The target is an N-acetyltransferase domain-containing protein from Burkholderiales, and the sequence used here may be just one domain of it.

Target sequence: MWPFRKKLDLNKIEIHLHFWGGESDPTYTVKLSVDKLEVLECLGFIQGSDFRLSNIVTVPAFRQKGFGTTVIGTLIGAARARQCTTFTLEDVSPRNTGAISIYQRFGAVALPPNASNGHSDYQIRL

The binder is an 82-residue minibinder with three helices.

Starting sequence: NIREKLLKEFDKKMEKVIDAKAEKMAKASGTKDEEKKEEIKSEIKTQFKKRYRKFLRKNKSTFEKDIELMKEMLEEFLRHVQ

Predicted structure:
């Protein structure tokens, strides 16, 4: 099956960002496709001046290939366009060292961990 | 009550939509191993169910106060998962 399919063109990236659910504190979804295959999706929302990324789902075969970095860069741009002052990555497990490394390269700083699960929000000043 | 009935209806719709979405994303992994594909699908389903529960939790107060807005937001959430 795989050998007889067209090889994926990893350079054919499409990102679709949609805001919905009201003007003051909207929800957003992001879908990233590689060669028309949807492989990464995010959910988030805006709260006041804080642009929050709440959930990321990535097909395992497409992890650690720069797609997460690309989507976060796009979302930071969207947050700035909406004049947000912070970008917050919610509920990051300390075991998710790959994600933390990406976030820190964007200048994110860990906020105090949640006592119930030990996870931290990571925040970028925009 | 009407709110609980509506939420049960959306829970059922969401389960079907999440299953279909997880199947689609698991196929995108490109593996020929059906056992591995089912593991990937199950992982993705778990993440989408968590996303839905988080959405419900964050909007609990709004949904308690405005059942028509709840319906609209749940319908829109359903659309965006697909």
């Amino acid at each position: 099956m795989w050998p007889f399919r067209k090889k994926l063109d990893l350079n054919k990236i499409e990102i679709h960002l949609h805001f919905w659910g009201g003007e003051s504190d909207p929800t957003y979804t992001v879908k990233l496709s590689v060669d028309k295959l949807e492989v990464l999706e995010c959910l988030g929302f805006i709260q006041g001046s804080d642009f929050r990324l709440s959930n990321i789902v990535t097909v395992p075969a497409f992890r650690q290939k720069g797609f997460g970095t690309t989507v976060i860069g796009t979302l930071i741009g969207a947050a700035r366009a909406r004049q947000c002052t912070t970008f917050t990555l919610e509920d990051v497990s300390p075991r998710n060292t790959g994600a933390i490394s990406i976030y820190q390269r964007f200048g994110a700083v860990a906020l105090p961990p949640n006592a119930s699960n030990g996870h931290s929000d990571y925040q970028i000043r925009l | 009550n009407i709110r609980e009935k509506l939420l049960k209806e959306f829970d059922k719709k969401m389960e079907k939509v999440i299953d279909a979405k997880a199947e689609k994303m698991a196929k995108a992994s490109g593996t020929k191993d059906e056992e591995k594909k089912e593991e990937i699908k199950s992982e993705i389903k778990t993440q989408f169910k968590k996303r839905y529960r988080k959405f419900l939790r964050k909007n609990k107060s709004t949904f308690e106060k405005d059942i028509e807005l709840m319906k609209e937001m749940l319908e829109e959430f359903l659309r965006h998962v697909q």

The site lies mostly on the target's strands, which present H18, W20, T29, K31, E41, L43, N55 and V57, and extends to a short helical stretch from P60 to F62. All structures here are computed rather than measured, as is every verdict on whether a swap helps binding, hurts it or leaves it alone. Each variant is made from the running best, initially the starting design, and compared with it.

The first variant is K21N+A28E, in helix 1. Binder K21 forms salt bridges with target E38 and E41, near the like-charged K31, while binder A28 rests against target L37. The pair is predicted to be very harmful. Neither new residue can be placed reliably. Losing the salt bridges or putting a charge beside a leucine could each be responsible.

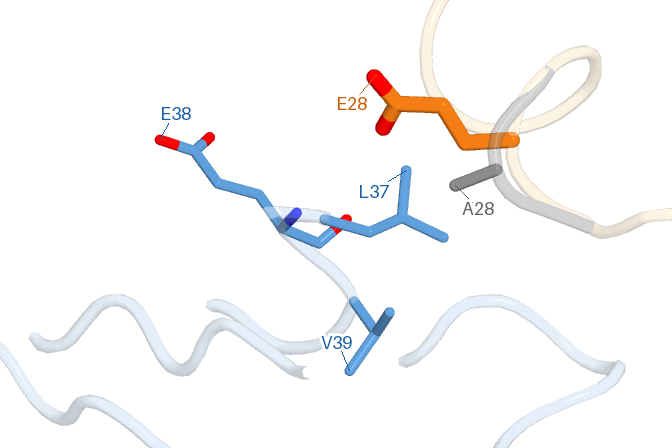
A28E near target L37, E38 and V39, with the old side chain gray, the new one orange and target residues blue. Here and below, any dashes link polar atoms that lie close in one sampled model; the text follows the consensus of the predictions, so the two can differ.

F48V+E76A alters helix 2, where F48 lies against target E41 and V57, and helix 3, where E76 meets target W20. It underperforms badly in silico, and the model cannot settle on a bound arrangement. Both side chains shrink, so lost packing is plausible at either position.

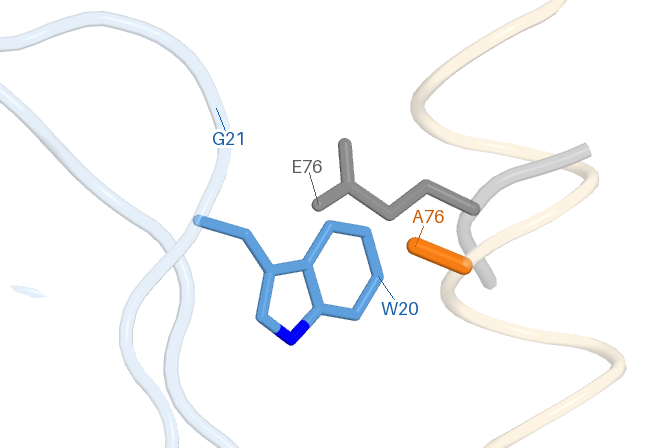
E76A beside target W20 and G21.

F55E replaces a helix 2 ring that leans on target W20. The swap is predicted to weaken binding greatly. The glutamate finds a hydrogen bond to target T27, but the W20 contact goes, as do binder R51's hydrogen bonds to target N55 and the E41 backbone. A polar bond seems poor payment for a nonpolar surface against tryptophan.

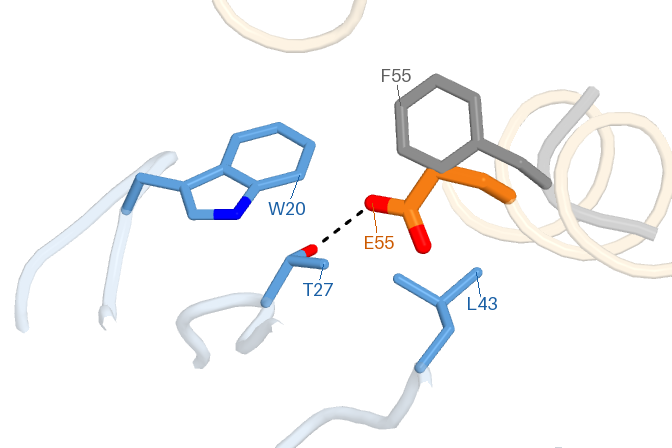
F55E among target W20, T27 and L43.

A28G+E43F changes the alanine on target L37 and a helix 2 glutamate that pairs with target R63. This variant underperforms in silico. The glycine only grazes target L37 and F62, the phenylalanine lies against R63 with no charge to offer, and binder M25 loses target V39. Either swap may cost something, and glycine also tends to loosen helices.

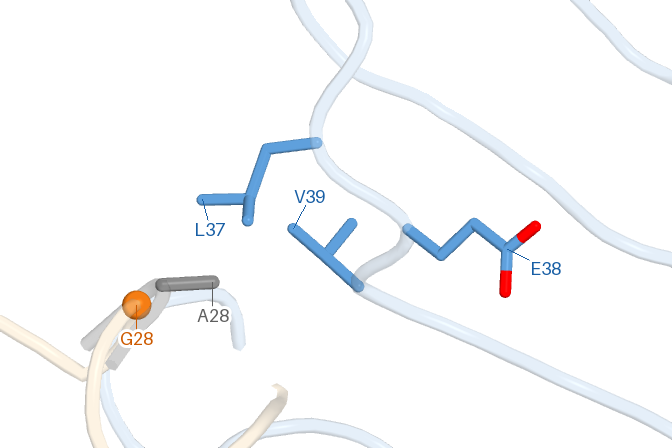
A28G with target L37, E38 and V39.

In F48L+F77W, the ring on target E41 and V57 changes along with a helix 3 ring that covers target W20 and L43. The predicted harm is large. The tryptophan keeps both partners, but the leucine hardly reaches V57. Binder E76 gains a hydrogen bond to target H18, while binder R51 loses its hydrogen bonds and M25 leaves target V39. A gap at 48 or crowding at 77 might be shifting the fit.

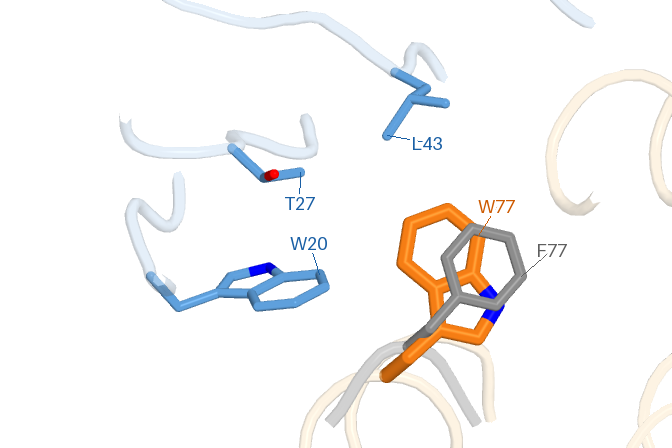
F77W near target W20, T27 and L43.

K24R+F77L pairs a helix 1 lysine that has no lasting target contact with the same ring on W20 and L43. It outperforms the starting design in silico and becomes the running best. The arginine has no steady partner either, and the leucine retains W20 and L43. Position 77 apparently need not be aromatic, though unchanged contacts cannot explain the gain or assign it to one swap.

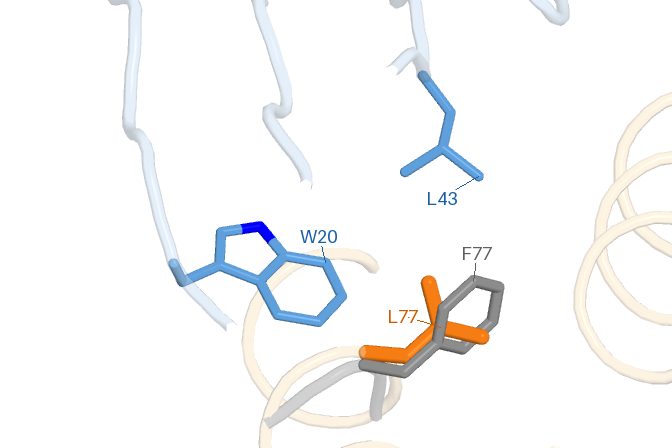
F77L against target W20 and L43.

E43H+L77M revisits the salt bridge to target R63 and the new leucine on target W20 and L43. Binding is predicted to weaken sharply. The histidine makes a hydrogen bond to R63, and the methionine keeps the leucine's partners. The lost charge pair is a reasonable suspect, although methionine's flexibility may also count.

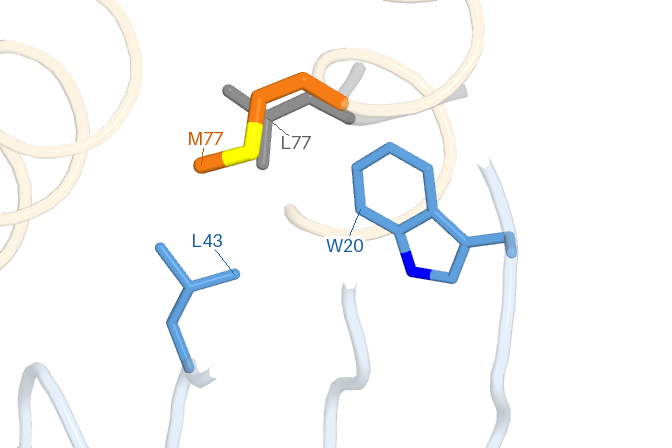
L77M with target W20 and L43.

S29R+H80D involves a helix 1 serine that brushes target V59 and A61, and a helix 3 histidine that sits against target H18, W20 and T29, with a backbone hydrogen bond to K31. The combination is predicted to be very harmful and yields no dependable pose. Arginine may be too large for its spot, or aspartate too short and charged for its own.

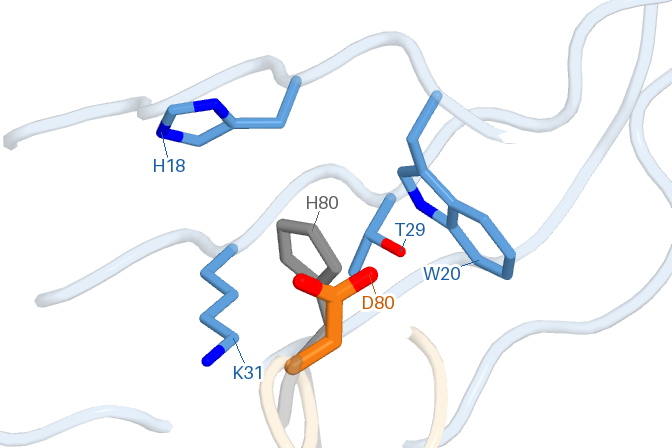
H80D, laid onto the earlier design's pose, with target H18, W20, T29 and K31.

K21Y+G30E swaps the lysine that bridges to target E38 and E41, plus a loop glycine just within reach of target R5. In silico it underperforms by a wide margin, leaving the binder's placement uncertain. Both variants that remove K21 fare poorly, which suggests its charge matters, though each carries a second swap.

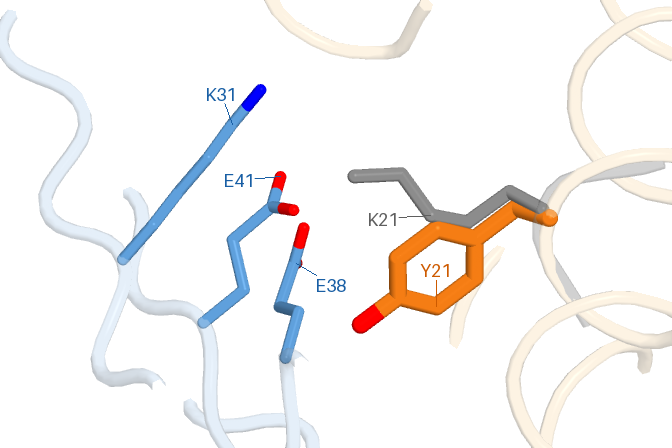
K21Y, laid onto the earlier design's pose, with target K31, E38 and E41.

F48S+E76Q returns to the ring on target E41 and V57 and the glutamate on target W20. It is predicted to weaken binding severely, and no trustworthy complex emerges. Glutamine keeps glutamate's size whereas serine discards the whole ring, so suspicion falls mainly on position 48, without proof.

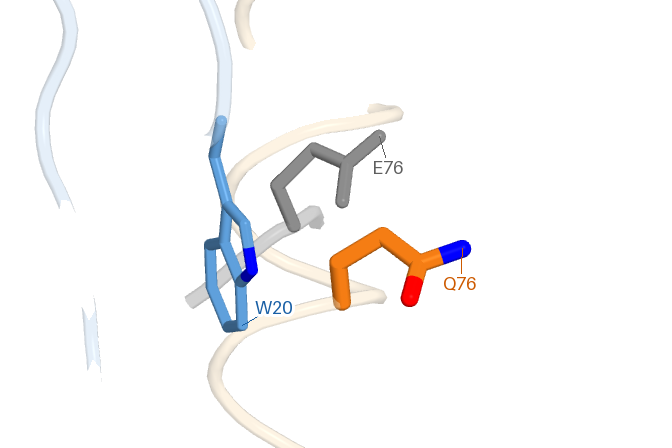
E76Q beside target W20.

S29L changes only the serine at the edge of target V59 and A61. On its own, it is predicted to do great harm. The leucine presses against target V59, A61 and F62, yet binder K54 loses a salt bridge to target E90. Extra bulk here may push the binder out of position elsewhere, so more contact need not mean a better fit.

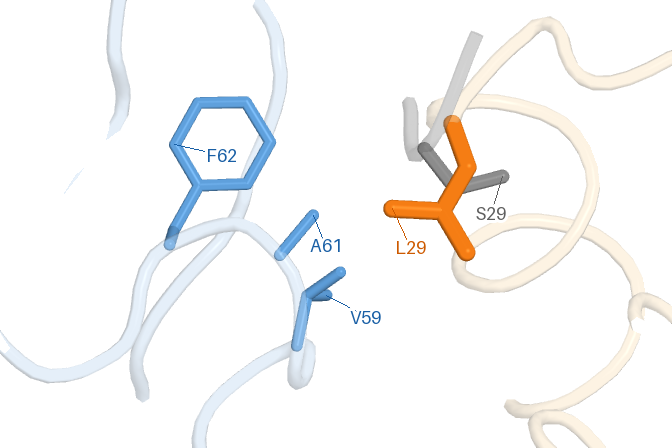
S29L among target V59, A61 and F62.

L77V shortens the leucine that spans target W20 and L43. The variant falls far below the running best in silico. Valine keeps W20 but misses L43, and a new hydrogen bond from binder E76 to target H18 does not compensate. Its shorter reach and poorer fit to a helix are both possible causes.

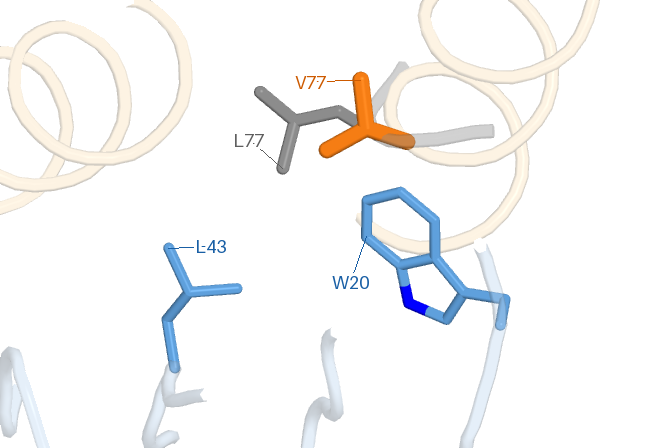
L77V with target W20 and L43.

R51F replaces a helix 2 arginine that forms a salt bridge with target E41 and lies along target L43 and N55. The swap is predicted to be harmless, with no clear gain, so the running best stays. The ring contacts target T27, L43, G44, S54 and N55. Binder I44, Q47 and F48 gain contacts, while M25 loses target V39 and L77 loses target L43. Nonpolar packing can apparently stand in for this salt bridge.

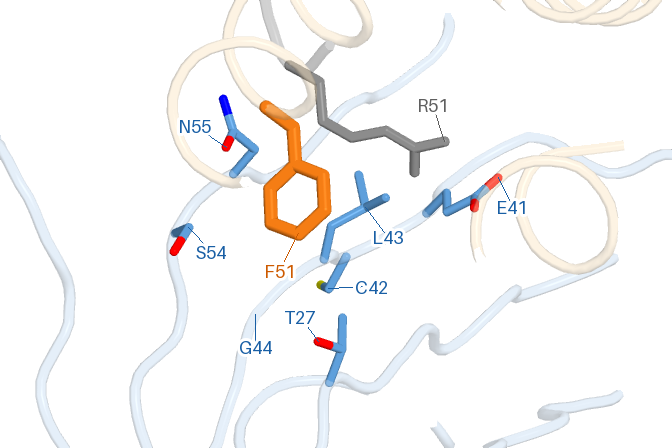
R51F with target T27, E41, C42, L43, G44, S54 and N55.

H80Q changes only the histidine against target H18, W20 and T29, whose backbone bonds to target K31. It is predicted to be helpful and is carried forward. Glutamine makes the same contacts, so they do not account for the gain. A flexible, neutral amide may simply sit more comfortably on this partly polar patch.

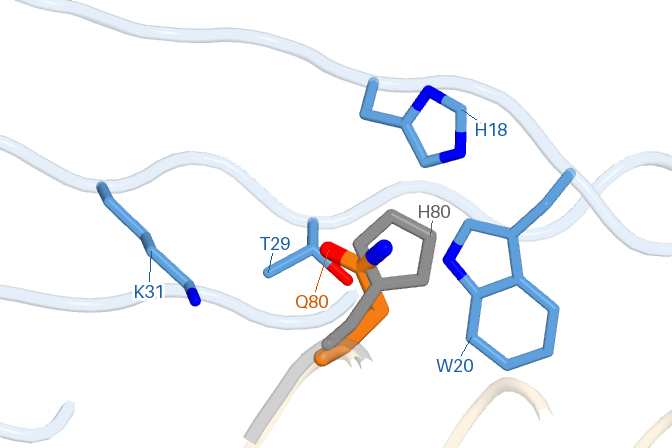
H80Q among target H18, W20, T29 and K31.

K27M+S29M alters a helix 1 lysine with no steady partner and the serine bordering target V59 and A61. The pair underperforms in silico. Binder M27 stays free, while M29 settles against V59 and A61. As with leucine, this is consistent with little room at position 29.

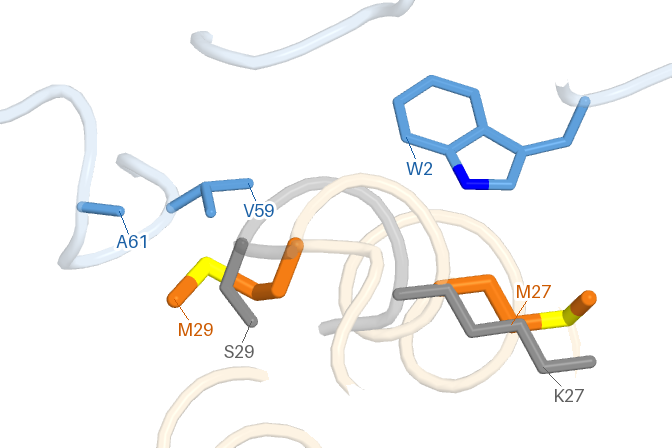
K27M+S29M with target W2, V59 and A61.

R51M+V81L changes the arginine on target E41, L43 and N55, and a helix 3 valine that skims target E41. It is predicted to strengthen binding and becomes the running best. The methionine gives up the salt bridge but keeps L43 and N55, and the leucine still only skims E41. Binder F55 takes up contact with target L43 as binder L77 lets go. Better nonpolar packing around L43 is a plausible reason, but the two swaps cannot be separated.

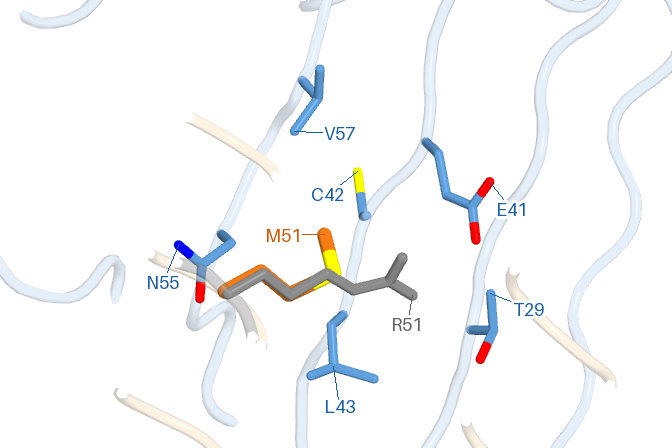
R51M with target T29, E41, C42, L43, N55 and V57.

This design, carrying K24R+R51M+F77L+H80Q+V81L, is the best overall. It far outperforms the start in silico, and its interface is predicted with confidence.

Final sequence: NIREKLLKEFDKKMEKVIDAKAERMAKASGTKDEEKKEEIKSEIKTQFKKMYRKFLRKNKSTFEKDIELMKEMLEELLRQLQ

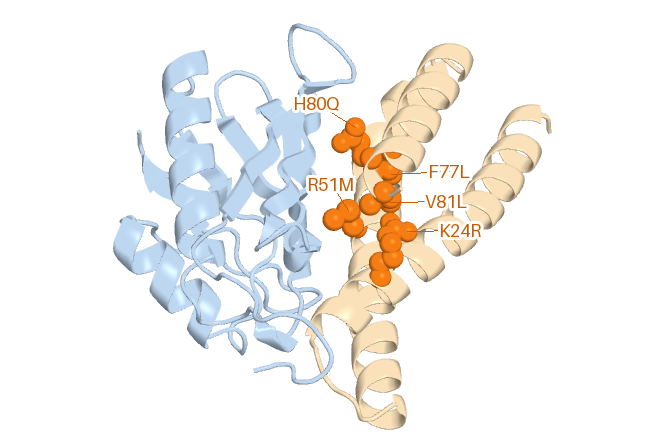
The final complex, with the target pale blue, the binder pale orange and side chains that differ from the start as orange spheres.

For this target, the predictions favor nonpolar cover over W20, L43 and V57. On the binder, that means phenylalanine at 55, leucine rather than valine at 77, probably phenylalanine at 48, and a sizeable nonpolar residue such as methionine at 51, where a positive charge is dispensable. Glutamine is preferred to histidine at 80, facing target H18, W20 and T29.

Around that core, the predictions lean toward keeping binder K21 opposite target E38 and E41, binder E43 opposite target R63, binder A28 on target L37 and binder E76 by target W20, though this evidence comes only from paired swaps. They disfavor bulk at binder position 29, an acidic side chain at 55 and, less certainly, anything smaller at 48.